# Stepwise changes to a nanobody against an ETS domain-containing protein

The target is an ETS domain-containing protein from Bilateria: MPNQGSGQIQLWQFLLELLADAASNAHCIAWEGGSGEFKLVDPDEVARKWGERKSKPNMNYDKLSRALRYYYDKNIMTKVHGKRYAYKFDFQGLAQACQNSMNGGSEISSAVQSLTPYQNSTLGL

The starting nanobody, numbered sequentially rather than by an antibody scheme: QLQLVESGGGLVQAGGSMRLSCAASRNFRLYIMGWHRQAPGKQRELVAKILIEIIEYADSVKGRFTISRDNTKNTVYLQMNSLKVEDTAVYYCAAFSLRTSELYWGQGTQVTVSS

Backbone model:
């Protein structure tokens, strides 16, 4: 059986869940600009929702934004220059983050390559 | 767990258009959905992929092909315009789960472009 949903949702997964349900969440987070670009329309509300999801009532945007900056090093997203609260997802970074979450680190990425069919979609995505 | 069924392939003349469909057995909201193709004797290659509103294309099809989806029908589409003989291949739908890292493939649908 594949190891589904390790039990710990990551912030990037949570943001994608919100973005996938625009009807419920456009008041606080929305796709905006080019492909993969999104904006925290109400950063405090996104942070509050994240805190609820993780049972961390002291969550705030300062802490959330620090976690987002960590994602730059992981190539999960980048900051959109010149736009406040705007970020851009990267396909390869998302796929890698998913694999790391399931397998616990970058070293395991090589092992995942051996288990995944060699296809263009698995070139880091 | 996730089943993908492609349809819409067939024979078309160069310069023509064709739309492929990929029906998923359930919601693919947090899946990277993609179209790949494999011509005889060649390696399978990425054509296009989509996650929610994020879209990317292979350079060889930019401006000619459009990937889209209909979440209410759990279906992904590939609109192919200005078709070339070089586009002849079996086209496969793929889904990569952002929850489990599992990769699923459809059975493929043949597209043949004649001159």
């Amino acid at each position: 059986m594949p190891n589904q949903g390790s039990g710990q949702i990551q912030l990037w997964q949570f943001l994608l869940e919100l973005l996938a349900d625009a009807a419920s969440n456009a008041h606080c987070i929305a796709w905006e600009g080019g492909s993969g670009e999104f904006k925290l329309v109400d950063p405090d509300e996104v942070a509050r929702k994240w805190g609820e999801r993780k049972s961390k009532p002291n969550m705030n945007y300062d802490k959330l934004s620090r976690a987002l900056r960590y994602y730059y090093d992981k190539n999960i997203m980048t900051k959109v220059h010149g736009k406040r609260y705007a970020y851009k997802f990267d396909f390869q970074g998302l796929a890698q983050a998913c694999q790391n979450s399931m397998n616990g680190g970058s070293e395991i990425s090589s092992a995942v390559q051996s288990l995944t069919p060699y296809q263009n979609s698995t070139l880091g995505l | 767990q996730l089943q993908l069924v492609e349809s819409g392939g067939g024979l078309v003349q160069a310069g023509g258009s064709m739309r492929l469909s990929c029906a998923a057995s359930r919601n693919f909201r947090l899946y990277i959905m993609g179209w790949h193709r494999q011509a005889p004797g060649k390696q399978r290659e990425l054509v296009a992929k989509i996650l929610i509103e994020i879209i990317e294309y292979a350079d060889s099809v930019k401006g000619r092909f459009t990937i889209s989806r209909d979440n209410t029908k759990n279906t992904v589409y590939l609109q192919m315009n200005s078709l070339k003989v070089e586009d002849t291949a079996v086209y496969y739908c793929a889904a990569f789960s952002l929850r489990t890292s599992e990769l699923y493939w459809g059975q493929g649908t043949q597209v043949t472009v004649s001159s």

All structures and effects on binding below are a prediction model's informed guesses, and none has been measured.

## Step 1: T100->S

The T100->S mutant should bind the target about as well as the parent sequence, meaning the best design so far. In binder CDR3, T100 only grazes target C98 and M102, and serine grazes M102 alone. The pose shifts, and binder R29 gains a hydrogen bond to the backbone of target A20. The threonine methyl group seems to matter little, and the change is not kept.

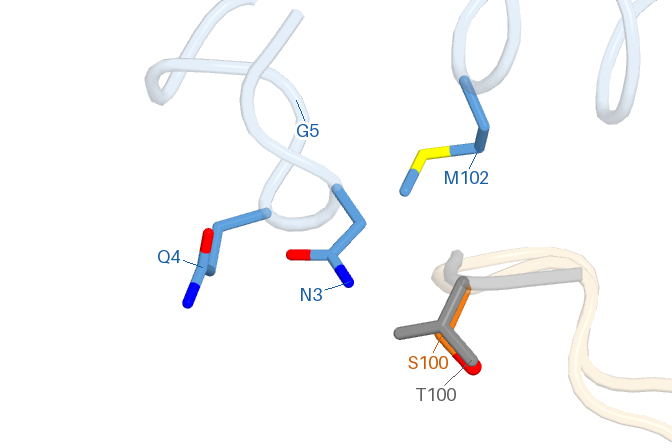
T100->S near target M102, with the old side chain in gray, the new one in orange and target residues in blue. The close-ups each come from a single predicted structure, whose polar contacts are dashed; the discussion ignores those that don't recur across predictions.

## Step 2: L30->S + E102->F

The L30->S + E102->F double mutation is predicted to compromise affinity. Binder L30 in CDR1 rests against target L16, whereas serine finds no lasting partner. In CDR3, E102 has no steady contact, and phenylalanine merely brushes target S110.

As the pose shifts, binder R29 leaves target A20 and binder L51 leaves target L16. Lost packing on this helix is a plausible cause, though the two changes cannot be separated. Both are dropped.

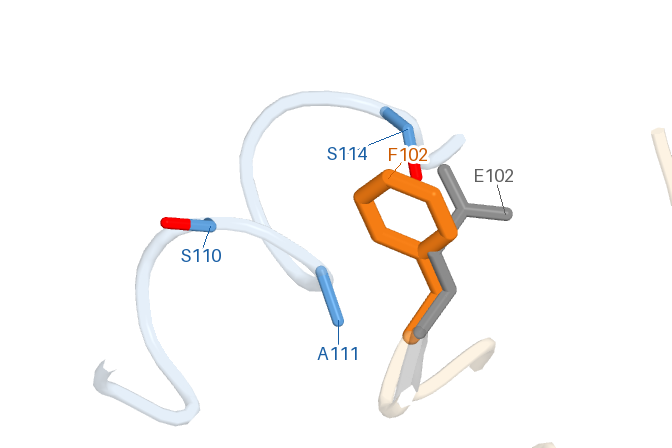
E102->F with target S110, A111 and S114, the old binder overlaid on the new pose.

## Step 3: F96->R

The F96->R change is modelled as neutral for binding. Binder F96 in CDR3 lies against target A95 and L125. Arginine contacts C98 and L125 and donates a hydrogen bond to the L125 backbone, which a phenyl ring cannot do. In the shifted pose, binder S101 gains target M102 while binder L98 loses target L94. Gains and losses may cancel, and the parent sequence stands.

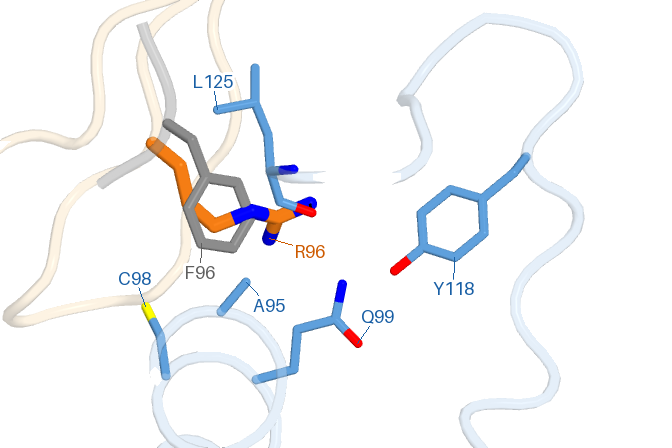
F96->R among target A95, C98, Q99, Y118 and L125.

## Step 4: I54->W + L98->A

If I54->W + L98->A is made, binding is likely to be far poorer. Binder I54 in CDR2 nestles among target W31, G36, F89 and F91. Binder L98 in CDR3 contacts target W12 and L94 and makes a backbone hydrogen bond to Q13.

The variant cannot be placed reliably, so its contacts are unknown. Crowding one hydrophobic site while stripping another could explain the result. Neither change is kept.

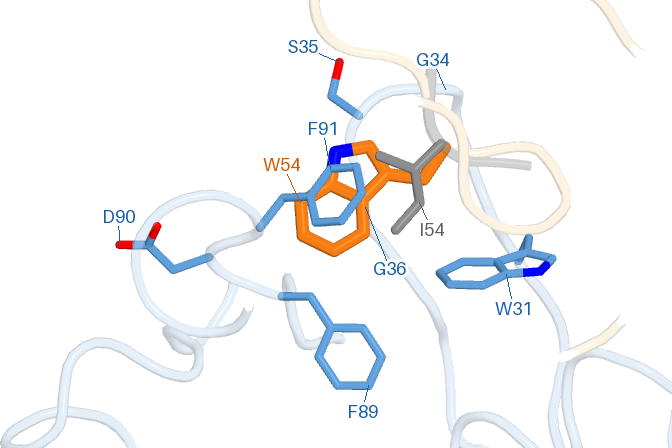
I54->W with target W31, G36, F89 and F91.

## Step 5: K49->W

The expected effect of K49->W on affinity is detrimental. Binder K49 in CDR2 lies against target F91, but tryptophan meets A95 and C98 instead, and the nanobody takes a different pose. The indole may be too large for the space beside F91, so lysine stays.

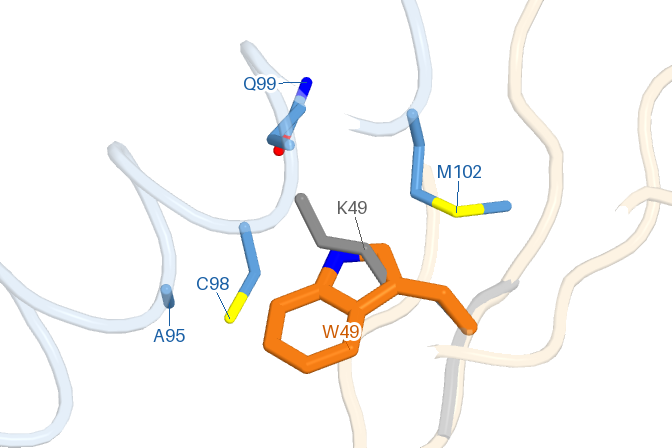
K49->W with target A95, C98, Q99 and M102, the old binder overlaid on the new pose.

## Step 6: E53->Y

The E53->Y mutant should bind far less avidly than the parent sequence. Glutamate and tyrosine at this CDR2 position both lean on target W31, although the pose shifts. Pairing an aromatic ring with tryptophan looks attractive on paper, and the contacts do not explain the large loss. The change is discarded.

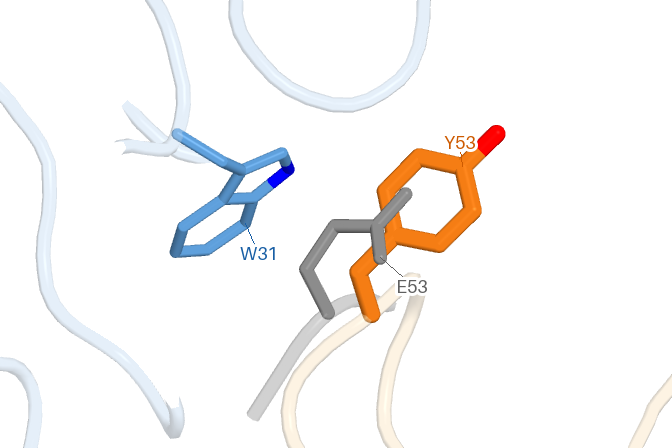
E53->Y beside target W31.

## Step 7: S101->M

The S101->M mutation is computed to compromise affinity. Binder S101 in CDR3 touches target Q99, while methionine reaches C98 and M102. The pose shifts, separating binder F96 from target A95 and binder L98 from target L94. The longer side chain seems to win its contacts at the expense of the rest of the loop, and it is not kept.

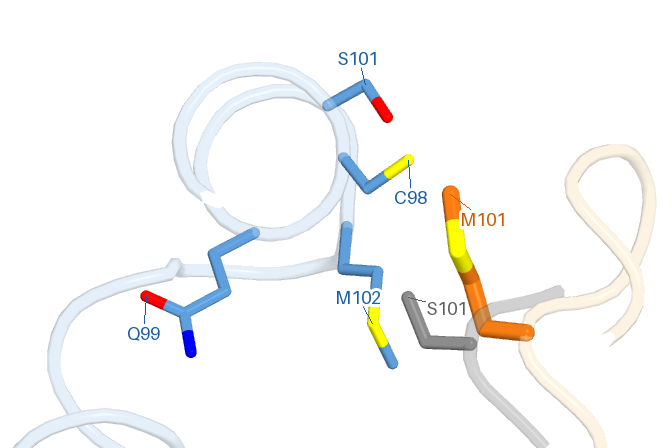
Binder S101->M with target C98, Q99, S101 and M102.

## Step 8: E56->F + S101->I

The E56->F + S101->I change is predicted to hurt binding badly. In the parent sequence, E56 in CDR2 contacts target F91, and S101 contacts target Q99. With both made hydrophobic, no trustworthy pose emerges. Trouble with bulk at binder position 101 would fit step 7, but either change could be responsible, and both are dropped.

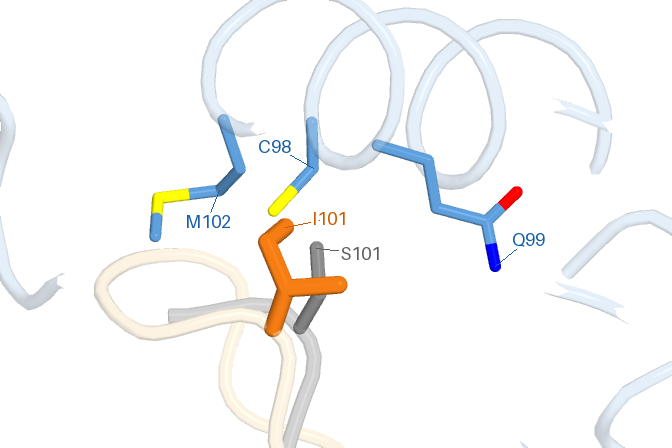
S101->I with target C98, Q99 and M102, the variant overlaid on the earlier design's pose.

## Step 9: I52->L

If I52->L is made, binding is likely to be comparable. Both isomers at this CDR2 position cover target L16, A20 and W31, as suits a hydrophobic patch. The pose shifts, with binder F96 gaining target C98 and binder L98 losing target L94. That looks like an even trade, and the parent sequence is unchanged.

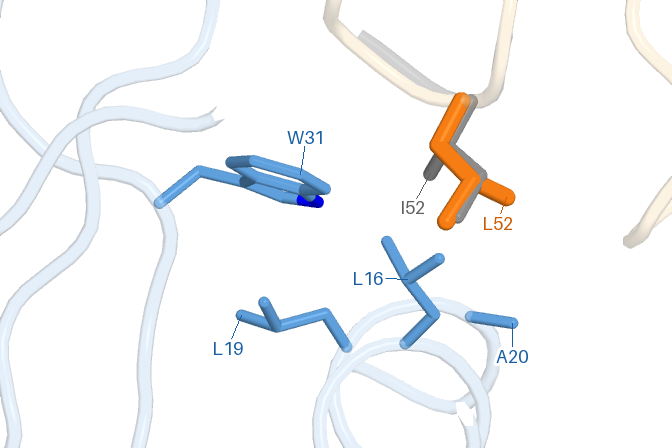
I52->L against target L16, L19, A20 and W31.

## Step 10: K49->F

No effect on affinity is expected from K49->F. Phenylalanine keeps the lysine's contact with target F91 and adds A95, though in a different pose. Set beside tryptophan in step 5, this suggests that staying on F91 matters more here than carrying a charge. The change is not carried forward.

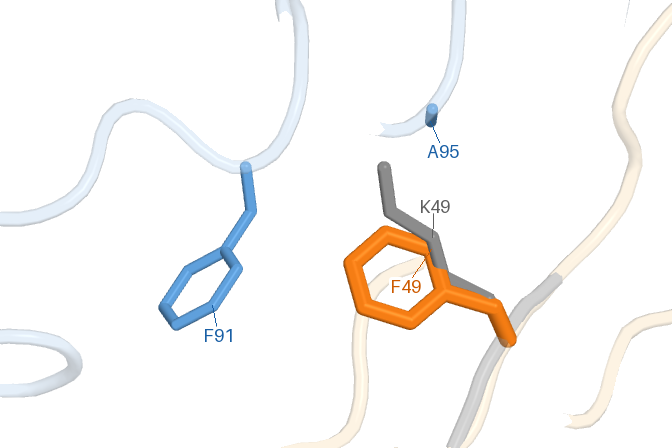
K49->F with target F91 and A95, the old binder overlaid on the new pose.

## Step 11: I54->W

The I54->W mutant should bind much less avidly than the parent sequence. Tryptophan gives up the isoleucine's contacts with target W31, G36 and F89 and lies on F91 and Q92, apparently too big for the pocket. Binder I32 and K49 lose target F91, and binder L51 loses target L16.

New hydrogen bonds from binder K49 and S101 to the backbones of target L115 and C98, respectively, do not compensate. The change is rejected. It could account for step 4 by itself, which leaves the effect of L98->A unknown.

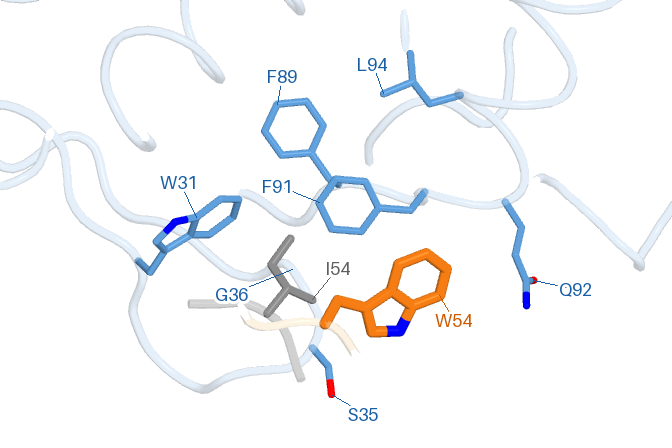
I54->W with target W31, G36, F89, F91, Q92 and L94.

## Step 12: F96->R + S101->G

The F96->R + S101->G double mutation is predicted to boost affinity. Binder position 96 again trades target A95 for C98 while holding L125. Glycine gives up the serine's contact with target Q99 and only skims C98 and M102. The pose shifts, bringing binder A94 onto target L125 and taking binder L98 off target L94.

Since F96->R alone is neutral, the gain seems to need glycine, whose small size or flexibility may let CDR3 settle. Glycine is not tried alone, so it may need the arginine too. Both changes enter the parent sequence.

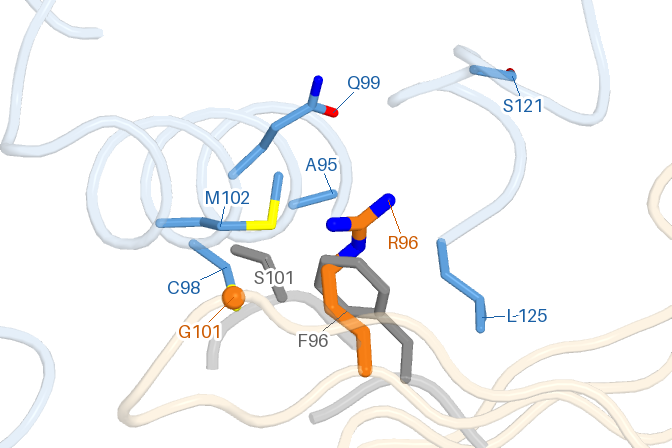
F96->R + S101->G with target A95, C98, Q99, M102 and L125.

## Step 13: R29->W + A94->V

The R29->W + A94->V change is modelled to hurt binding severely. Binder R29 in CDR1 rests on target A20, and binder A94 in CDR3 rests on target L125. The variant has no dependable pose from which to read contacts. Extra bulk could disrupt either site, so neither change can be singled out, and both are dropped.

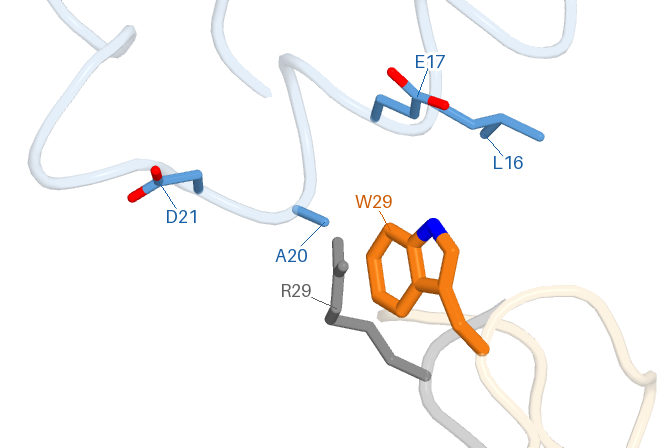
R29->W with target L16, E17, A20 and D21.

## Step 14: I54->M

The expected effect of I54->M on affinity is beneficial. Methionine keeps the isoleucine's contacts with target W31, G36, F89 and F91 and also reaches L94, although binder I55 loses its backbone hydrogen bond to target S35. A flexible, unbranched chain can presumably follow the shape of this aromatic pocket where rigid tryptophan cannot. M54 joins the parent sequence.

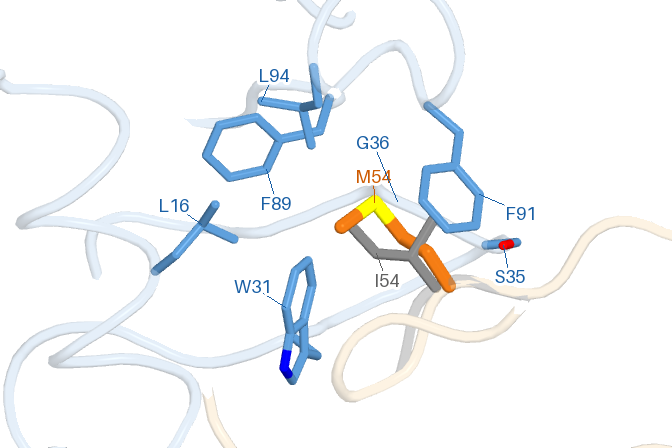
I54->M among target W31, G36, F89, F91 and L94.

## Step 15: K49->M

The K49->M mutant should bind much as the parent sequence does. By now binder K49 touches target F91 and L125, and methionine keeps F91 but swaps L125 for A95. In the shifted pose, binder I32 gains target C98, while binder R96 loses the hydrogen bond it makes to the target L125 backbone. Charge again seems dispensable at position 49, but with nothing gained, lysine stays.

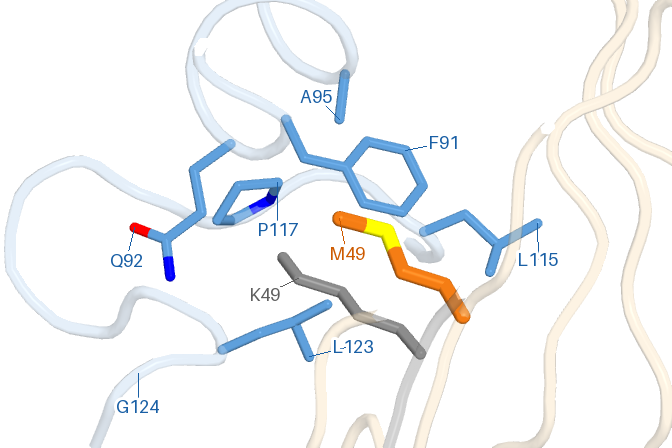
K49->M with target F91, Q92, A95, L123 and G124.

## Step 16: I32->Y

The I32->Y mutation is computed to compromise affinity sharply. Binder I32 in CDR1 bridges target F91, A95 and L125, whereas tyrosine holds only F91 and A95. A long ring with a polar tip may fit poorly where the target's helix and C-terminal residue meet, though the lost contact is a thin explanation for so large a drop. Isoleucine is retained.

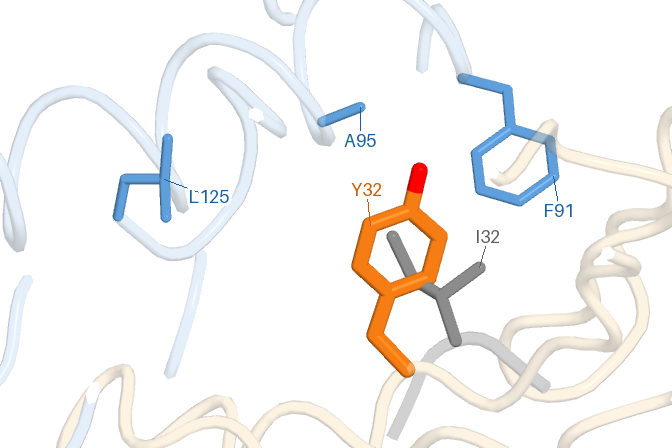
I32->Y with target F91, A95 and L125.

## Step 17: E56->W

The E56->W change is predicted to be neutral for binding. Binder E56 lies against target F91 and hydrogen-bonds to Q92. Tryptophan keeps only the F91 contact, and binder R96 loses its hydrogen bond to the target L125 backbone. Aromatic packing may offset those losses. The change is not kept.

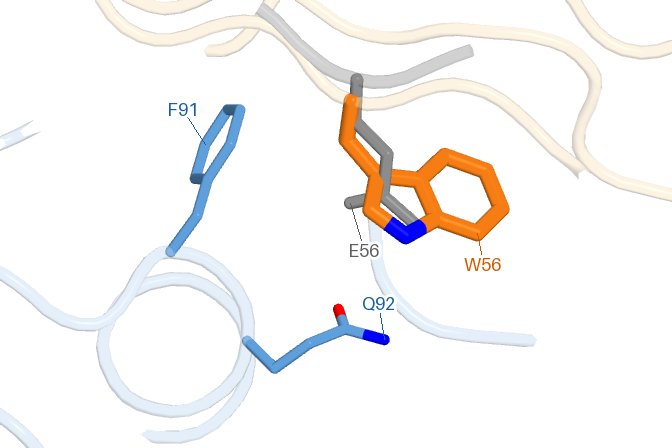
E56->W beside target F91 and Q92.

## Step 18: I52->L

If I52->L is made in the current parent sequence, binding is likely to be better. Leucine covers the same target L16, A20 and W31 as isoleucine, so the differences lie elsewhere. Binder L30 gains target A20, framework L46 gains target G124, and binder E56 packs against target Q92, while binder M54 loses target W31.

The same change is neutral in step 9, which suggests that its value depends on the changes adopted since. This time it is kept.

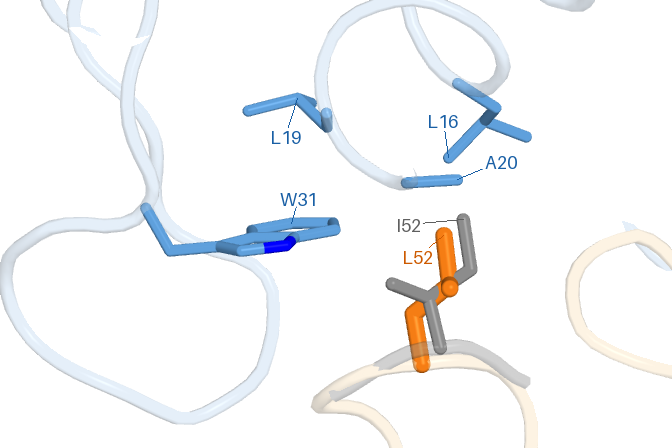
I52->L with target L16, L19, A20 and W31.

## The resulting design and what the target favors

The best design carries I52->L + I54->M + F96->R + S101->G. It is predicted to bind far better than the starting nanobody, and its interface is modelled with confidence.

Its sequence: QLQLVESGGGLVQAGGSMRLSCAASRNFRLYIMGWHRQAPGKQRELVAKILLEMIEYADSVKGRFTISRDNTKNTVYLQMNSLKVEDTAVYYCAARSLRTGELYWGQGTQVTVSS

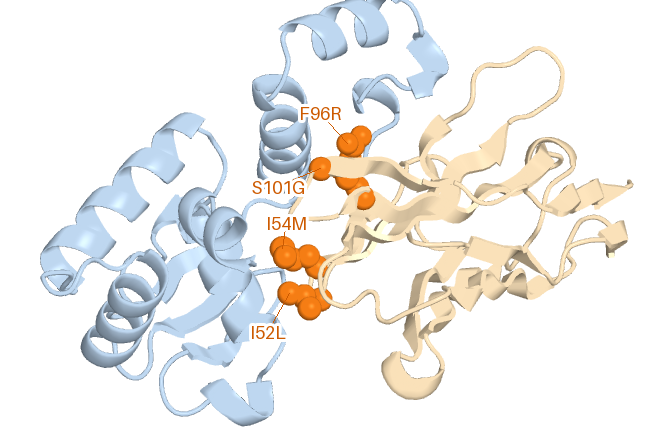
The whole final complex, with the target in pale blue, the binder in pale orange and the side chains that differ from the start as orange spheres.

The predictions favor a hydrophobic core around target F91, which binder I32, K49, L51, M54 and E56 all touch. Aliphatic side chains do best at three sites: isoleucine at binder 32, leucine at 52 against target L16, A20 and W31, and methionine at 54 against target G36, F89, F91 and L94. Binder position 49 accepts lysine, methionine or phenylalanine, all of which stay on F91, and position 56 accepts glutamate or tryptophan.

In CDR3, the predictions favor arginine at 96 together with glycine at 101. The arginine lies along target C98 and Q99 and hydrogen-bonds to the backbone of target L125, a residue also surrounded by binder I32, H36, K49, A94 and L103. Binder R29, L30 and L98 hold the target helix from Q13 to A20 through packing and hydrogen bonds involving the backbone.

What the predictions mostly disfavor is added bulk: tryptophan at binder 49 or 54, tyrosine at 32 or 53, and methionine at 101. The pairs L30->S + E102->F, E56->F + S101->I and R29->W + A94->V also fare poorly, with no single change shown to be the cause. Although the target surface is rich in aromatic residues, no aromatic substitution tried improves predicted binding.